Mutating a minibinder against bacterial adenylate kinase

Target sequence: MKNIKRIAVIGNAGSGKSTLTRQLHNILKLPVYHLDKYYWKPGWVPVDPLEYSQLHDMLCERDEWIMDGMNLRLLLTRIDAADMIIFLDIPRYKCLWRVIKRTLMNYGKERLDSPAGCPEGFSFAFLKFLKWVWKFKKYYKPRIYNYLKIEQDFQDKMREQNDFQPKEFYVLRSQKEIDEFLKTLKS

Starting binder sequence: MSKDYAEKFNSLSPEQKEKVFDKFAPKYFDYLIELFEKDDYSDFESLEFLYKFQELFEQAIDEVENE

The site on adenylate kinase is a largely helical surface where hydrophobic residues, including W97, L104, F122, F124, L127 and W134, lie among lysines. The 67-residue binder meets it mainly with helices 2 and 3. Below, residues numbered 92 or higher belong to the target, and all others to the binder. Every structure and outcome here is computed, and no affinity has been measured. Each mutant is compared with its parent, the best design so far.

1. What do E18Q and F24Y, both in helix 2, do? Prediction: Binding is essentially unchanged, and the parent stays. Q18 replaces a salt bridge to target K101 with a hydrogen bond, while Y24 loses the packing F24 had on L104. This suggests that the charge at position 18 is dispensable.

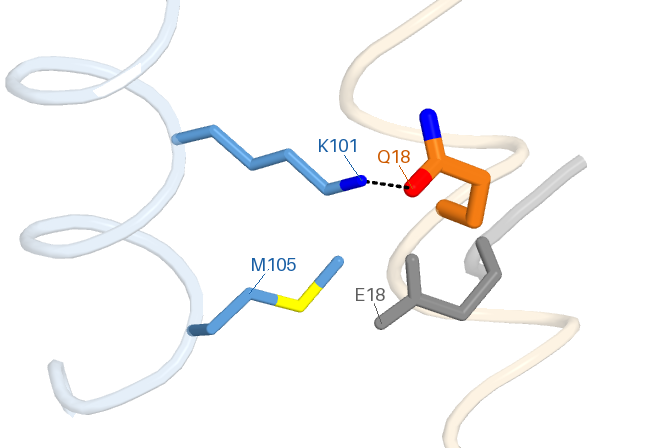
E18Q beside target K101 and M105, with the old side chain gray, the new one orange and target residues blue. Throughout, dashed lines are the polar contacts of just the one model drawn; only those that persist from model to model count as bonds in the text.

2. How does the binder fare with Y28E in helix 2 and F53I in helix 3? Prediction: It ranks worse. Both original rings rest on target F122, and F53 also reaches L104, whereas neither replacement holds a steady contact. Reduced hydrophobic coverage is a plausible cause, though the two effects cannot be separated.

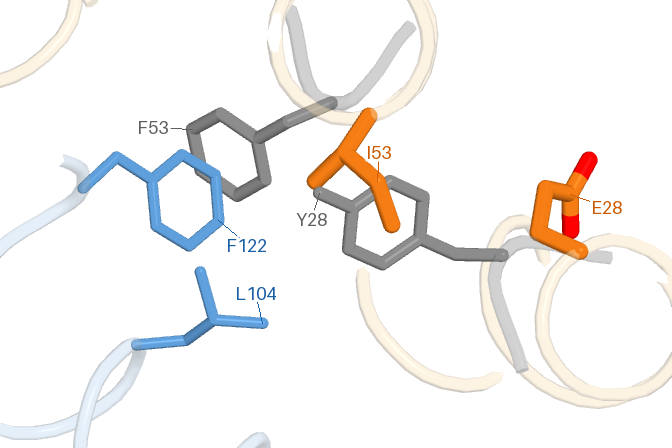
F53I and Y28E with target L104 and F122.

3. What happens with F9P in helix 1 and Y41H in the loop after helix 2? Prediction: The pair is predicted to weaken binding. P9 touches target L112 in place of L104 and M105, and proline generally strains a helix. H41 hydrogen-bonds to K131 but lacks the tyrosine's packing against L127 and K131. Either mutation could be responsible.

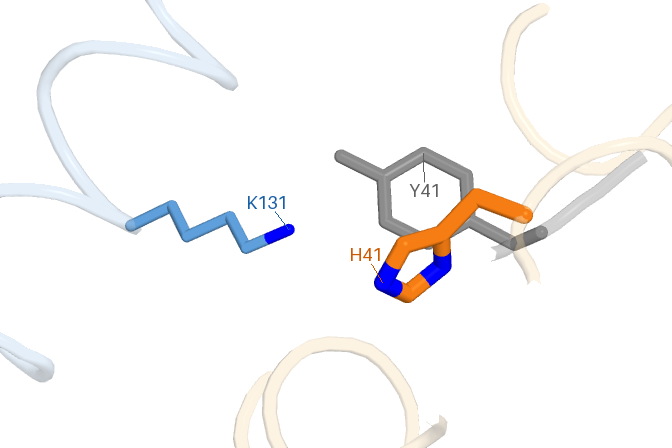
Y41H near target K131, with the old binder laid onto the new pose.

4. What about E37M in helix 2 with Y41L in the loop? Prediction: The predicted effect is negative. M37 gives up the glutamate's hydrogen bond to target W134, and L41 retains L127 but no longer reaches K131. Both substitutions of Y41 thus lose packing on that lysine, which may favor a large ring along its hydrocarbon stem.

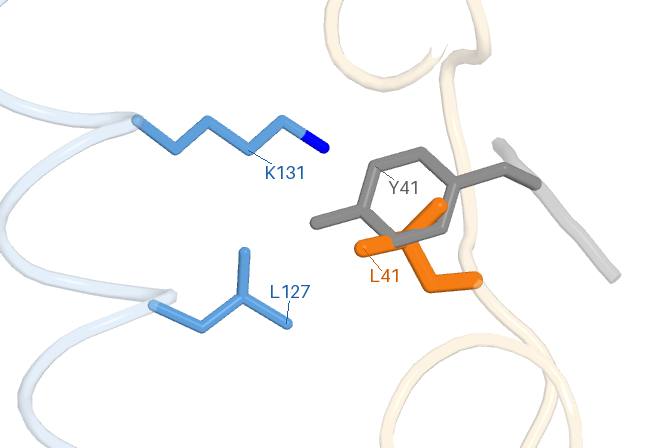
Y41L with target L127 and K131.

5. Does F49Y in helix 3 make a difference? Prediction: Predicted affinity rises, and this mutant becomes the parent. The ring still lies against target F122 and L127, but leaves L130. Its added hydroxyl forms no hydrogen bond to the target, so the contacts do not explain the gain.

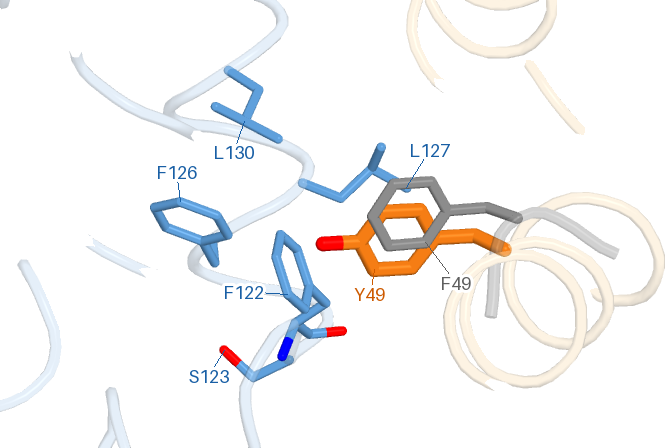
F49Y among target F122, S123, F126, L127 and L130.

6. What follows from L32F in helix 2 and S46T in helix 3? Prediction: Predicted binding is far weaker. L32 grazes target I100, L127 and L130, while F32 finds no stable partner. T46 keeps the contact with F124. Elsewhere, despite some new contacts, binder F29 and I33 lose Y93, and F36 loses its backbone hydrogen bond to K135. The added bulk may shift helix 2.

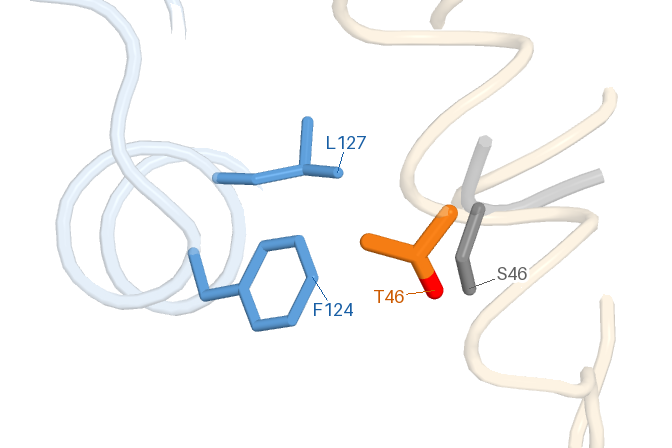
S46T beside target F124 and L127.

7. How do two arginines, E37R in helix 2 and F53R in helix 3, compare with the parent? Prediction: The mutant ranks about the same and is not kept. R37 loses the hydrogen bond to target W134. R53 leaves L104, but lies against F122 and hydrogen-bonds to its backbone. Arginine's long stem and polar tip may together make up for the missing ring.

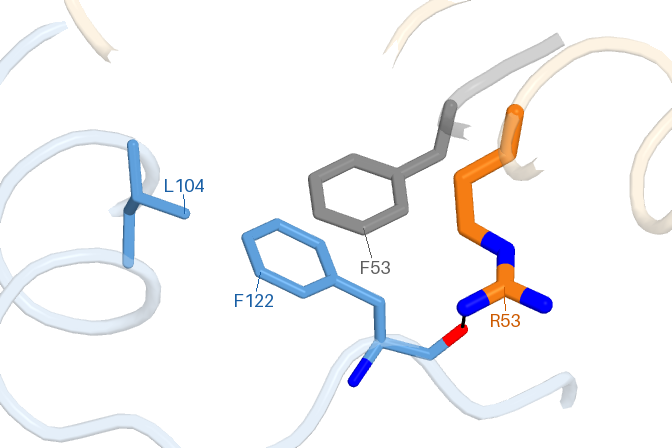
F53R with target L104 and F122.

8. What is the effect of A25Q in helix 2 with Y49M in helix 3? Prediction: They are predicted to strengthen binding, and both carry forward. Q25 stays against target W97, which binder F24 now also touches. M49 keeps L127 and lets go of F122. A longer side chain at 25 or a flexible one at 49 may fit better, but neither is tested alone.

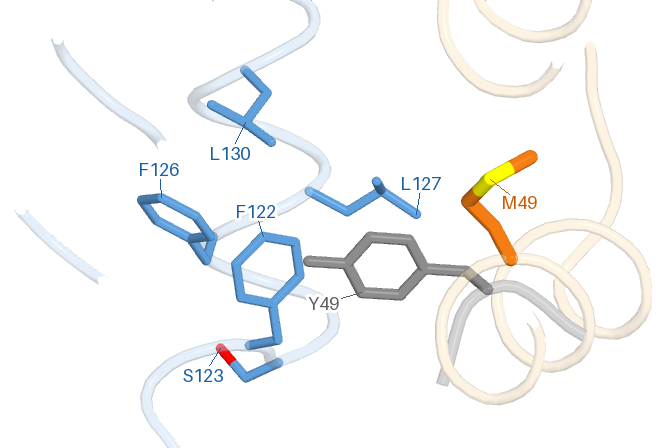
Y49M among target F122, S123, F126, L127 and L130.

9. How does helix 2 respond to F29L and I33D? Prediction: Predicted affinity falls sharply. F29 spans target Y93, L96, W97 and I100, whereas the smaller leucine covers only L96 and W97. D33 loses Y93 and sets a charge against W134, where isoleucine offered a nonpolar surface. Both changes probably suit this hydrophobic patch poorly.

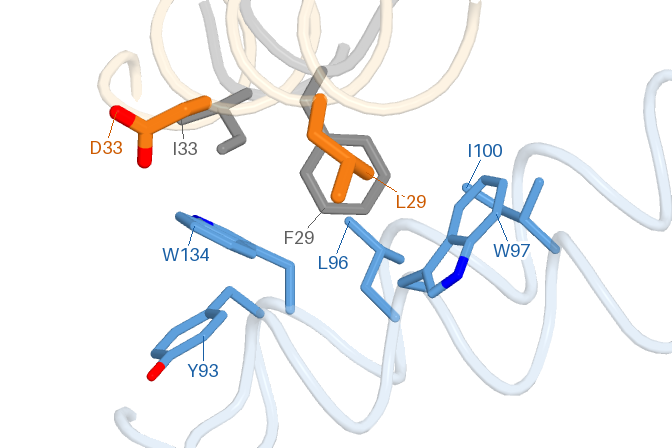
F29L and I33D with target Y93, L96, W97, I100 and W134.

10. What comes of S2N in the N-terminal loop and Y28I in helix 2? Prediction: The mutant ranks better and becomes the parent. Position 2 has no steady target contact before or after, and I28 drops the tyrosine's contact with F122. Any benefit seems indirect: binder E37 gains a salt bridge to K135 as D39 loses one, and F53 takes over contact with I100 from F29.

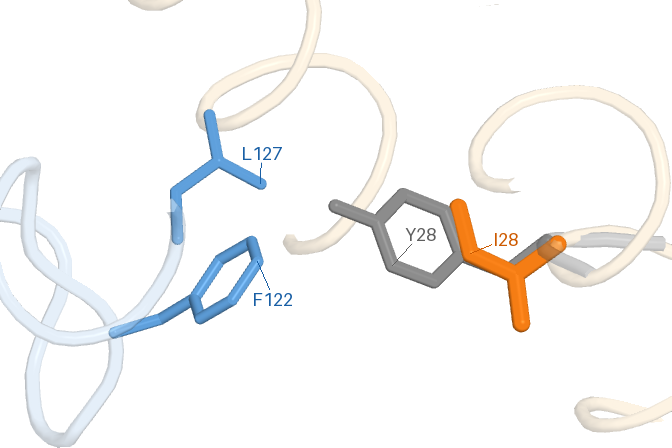
Y28I near target F122 and L127.

11. Does D40E, in the loop between helices 2 and 3, matter? Prediction: The predicted effect is neutral, so the parent stays. Neither side chain steadily engages the target, and the negative charge is conserved.

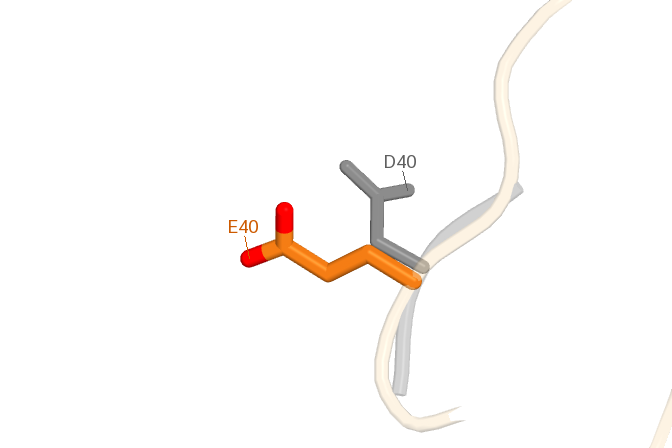
D40E, with no target residue close enough to be drawn.

12. What do I33D and E37K do together in helix 2? Prediction: Predicted binding is weaker. D33 loses the isoleucine's packing on target W134 and only brushes Y93. K37 forfeits salt bridges to R92 and K135 and a hydrogen bond to W134. Charge repulsion may contribute, but the tolerance of E37R in an earlier parent cautions against blaming position 37 alone.

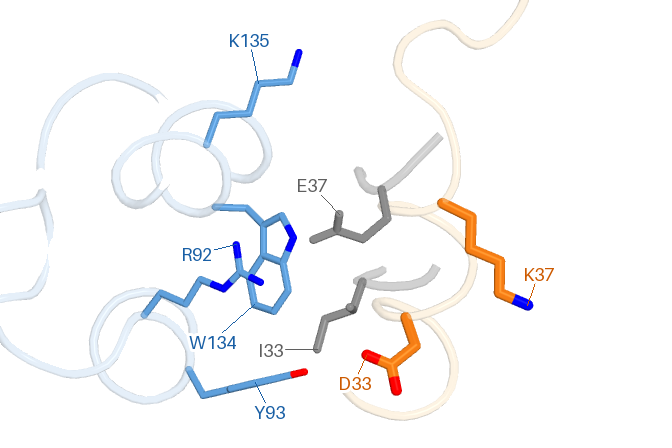
E37K and I33D with target R92, Y93, W134 and K135.

13. What happens with F21G in helix 2? Prediction: Predicted affinity holds about level, and the parent is retained. F21 lies across target W97, K101, L104 and M105, while glycine only skims W97. The contacts do not explain why removing so much packing makes so little difference.

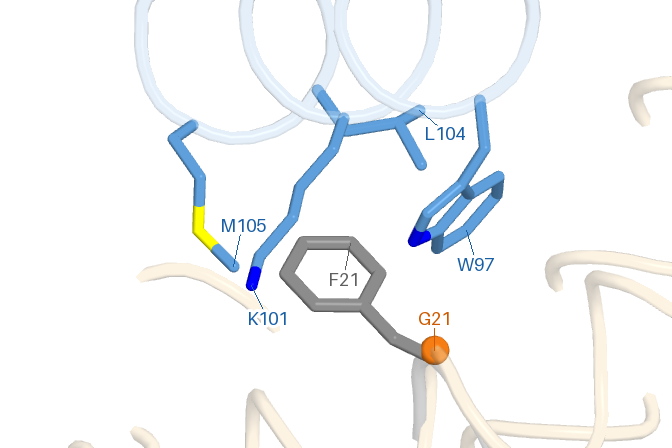
F21G with target W97, K101, L104 and M105.

14. How does A6S in helix 1 fare? Prediction: It ranks level with the parent and is not adopted. A faint contact with target G108 becomes a faint one with Y107, consistent with a position on the rim of the interface.

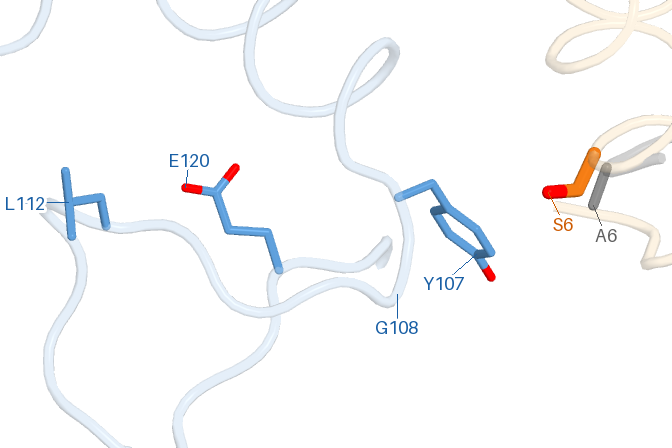
A6S near target Y107, G108, L112 and E120.

15. What is the result of F24D and F29Y, both in helix 2? Prediction: The predicted effect is strongly negative. D24 loses the ring's contacts with target W97 and L104. Y29 keeps Y93, L96 and W97 and adds a hydrogen bond to the Y93 backbone. Since F24Y lost contact without penalty in an earlier parent, the cause may be aspartate's charge or the cost of burying the Y29 hydroxyl.

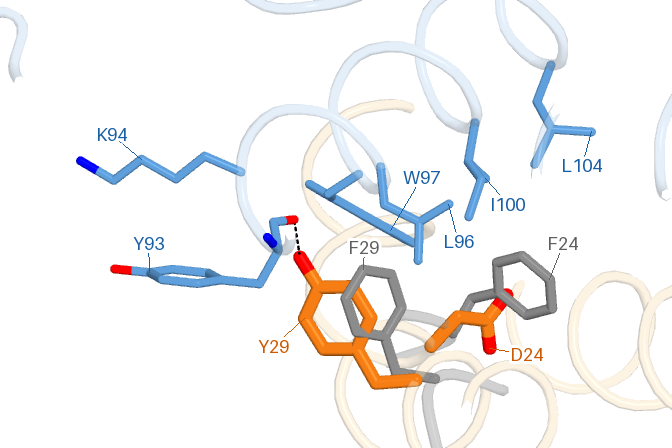
F29Y and F24D with target Y93, L96, W97, I100 and L104.

16. What about F9I in helix 1 with L50R in helix 3? Prediction: This mutant ranks far worse. I9 touches target L104 instead of M105. L50 nestles against P119, F122, S123 and F124, whereas R50 just grazes F122. Binder L47 and F53 also lose contacts. A charged side chain may unseat helix 3, although F9I could share the blame.

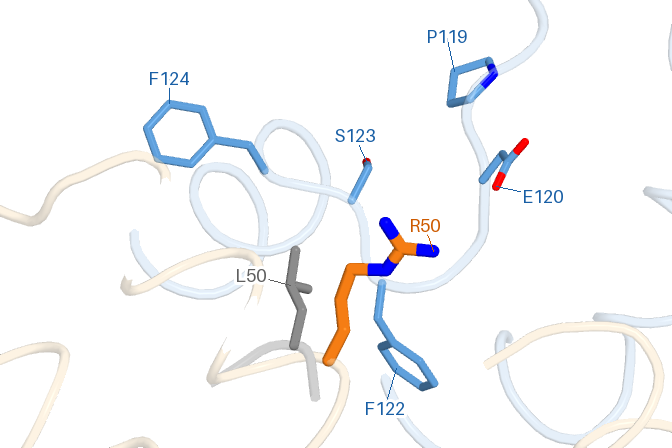
L50R with target P119, E120, F122, S123 and F124.

17. What does A6Y in helix 1 do? Prediction: Predicted binding is about the same, and the parent stays. Tyrosine settles against target Y107, where alanine only brushed G108. An extra contact at this edge apparently adds little.

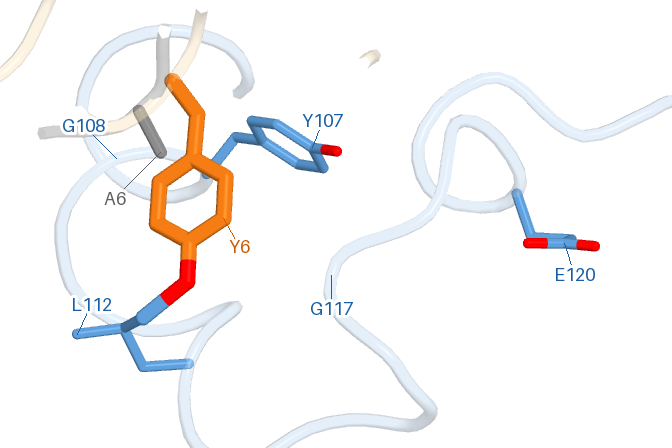
A6Y near target Y107, G108, L112, G117 and E120.

The best design overall is mutant 10, which ranks far better than the start and has a confidently predicted interface. It carries S2N, A25Q, Y28I and F49M, the last reached by way of tyrosine.

Final binder sequence: MNKDYAEKFNSLSPEQKEKVFDKFQPKIFDYLIELFEKDDYSDFESLEMLYKFQELFEQAIDEVENE

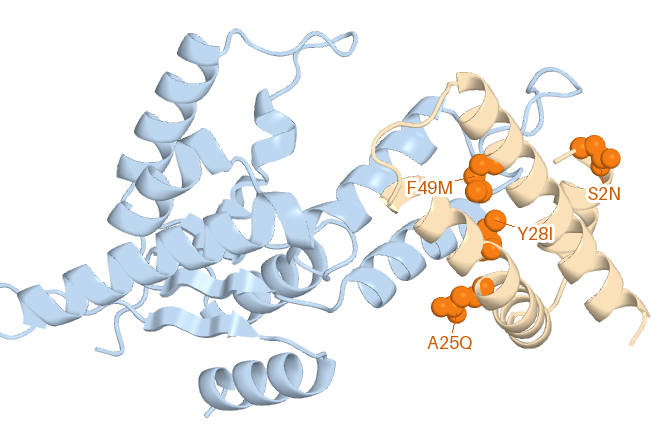
The final complex, with the target pale blue, the binder pale orange and side chains that differ from the start as orange spheres.

The predictions favor a broad hydrophobic face with polar contacts at its edge. On binder helix 2, that means F24 and F29 around target W97, nonpolar I33 against W134, and F36 across L127, L130 and W134. On helix 3, it means L50 against the P119 to F124 stretch and a large side chain at 53 that reaches F122. At the edge, acidic E37 pairs with target R92 and K135, and aromatic Y41 lies along K131. The best-ranked combination has glutamine at 25, isoleucine at 28 and methionine at 49, while positions 6, 18, 21 and 40 tolerate the changes tried.

The predictions disfavor mutants with aspartate at 24 or 33, arginine at 50, phenylalanine at 32, or the tested replacements of F9, F29 and Y41. All of these come paired with a second mutation, so each warning about a single position remains an inference.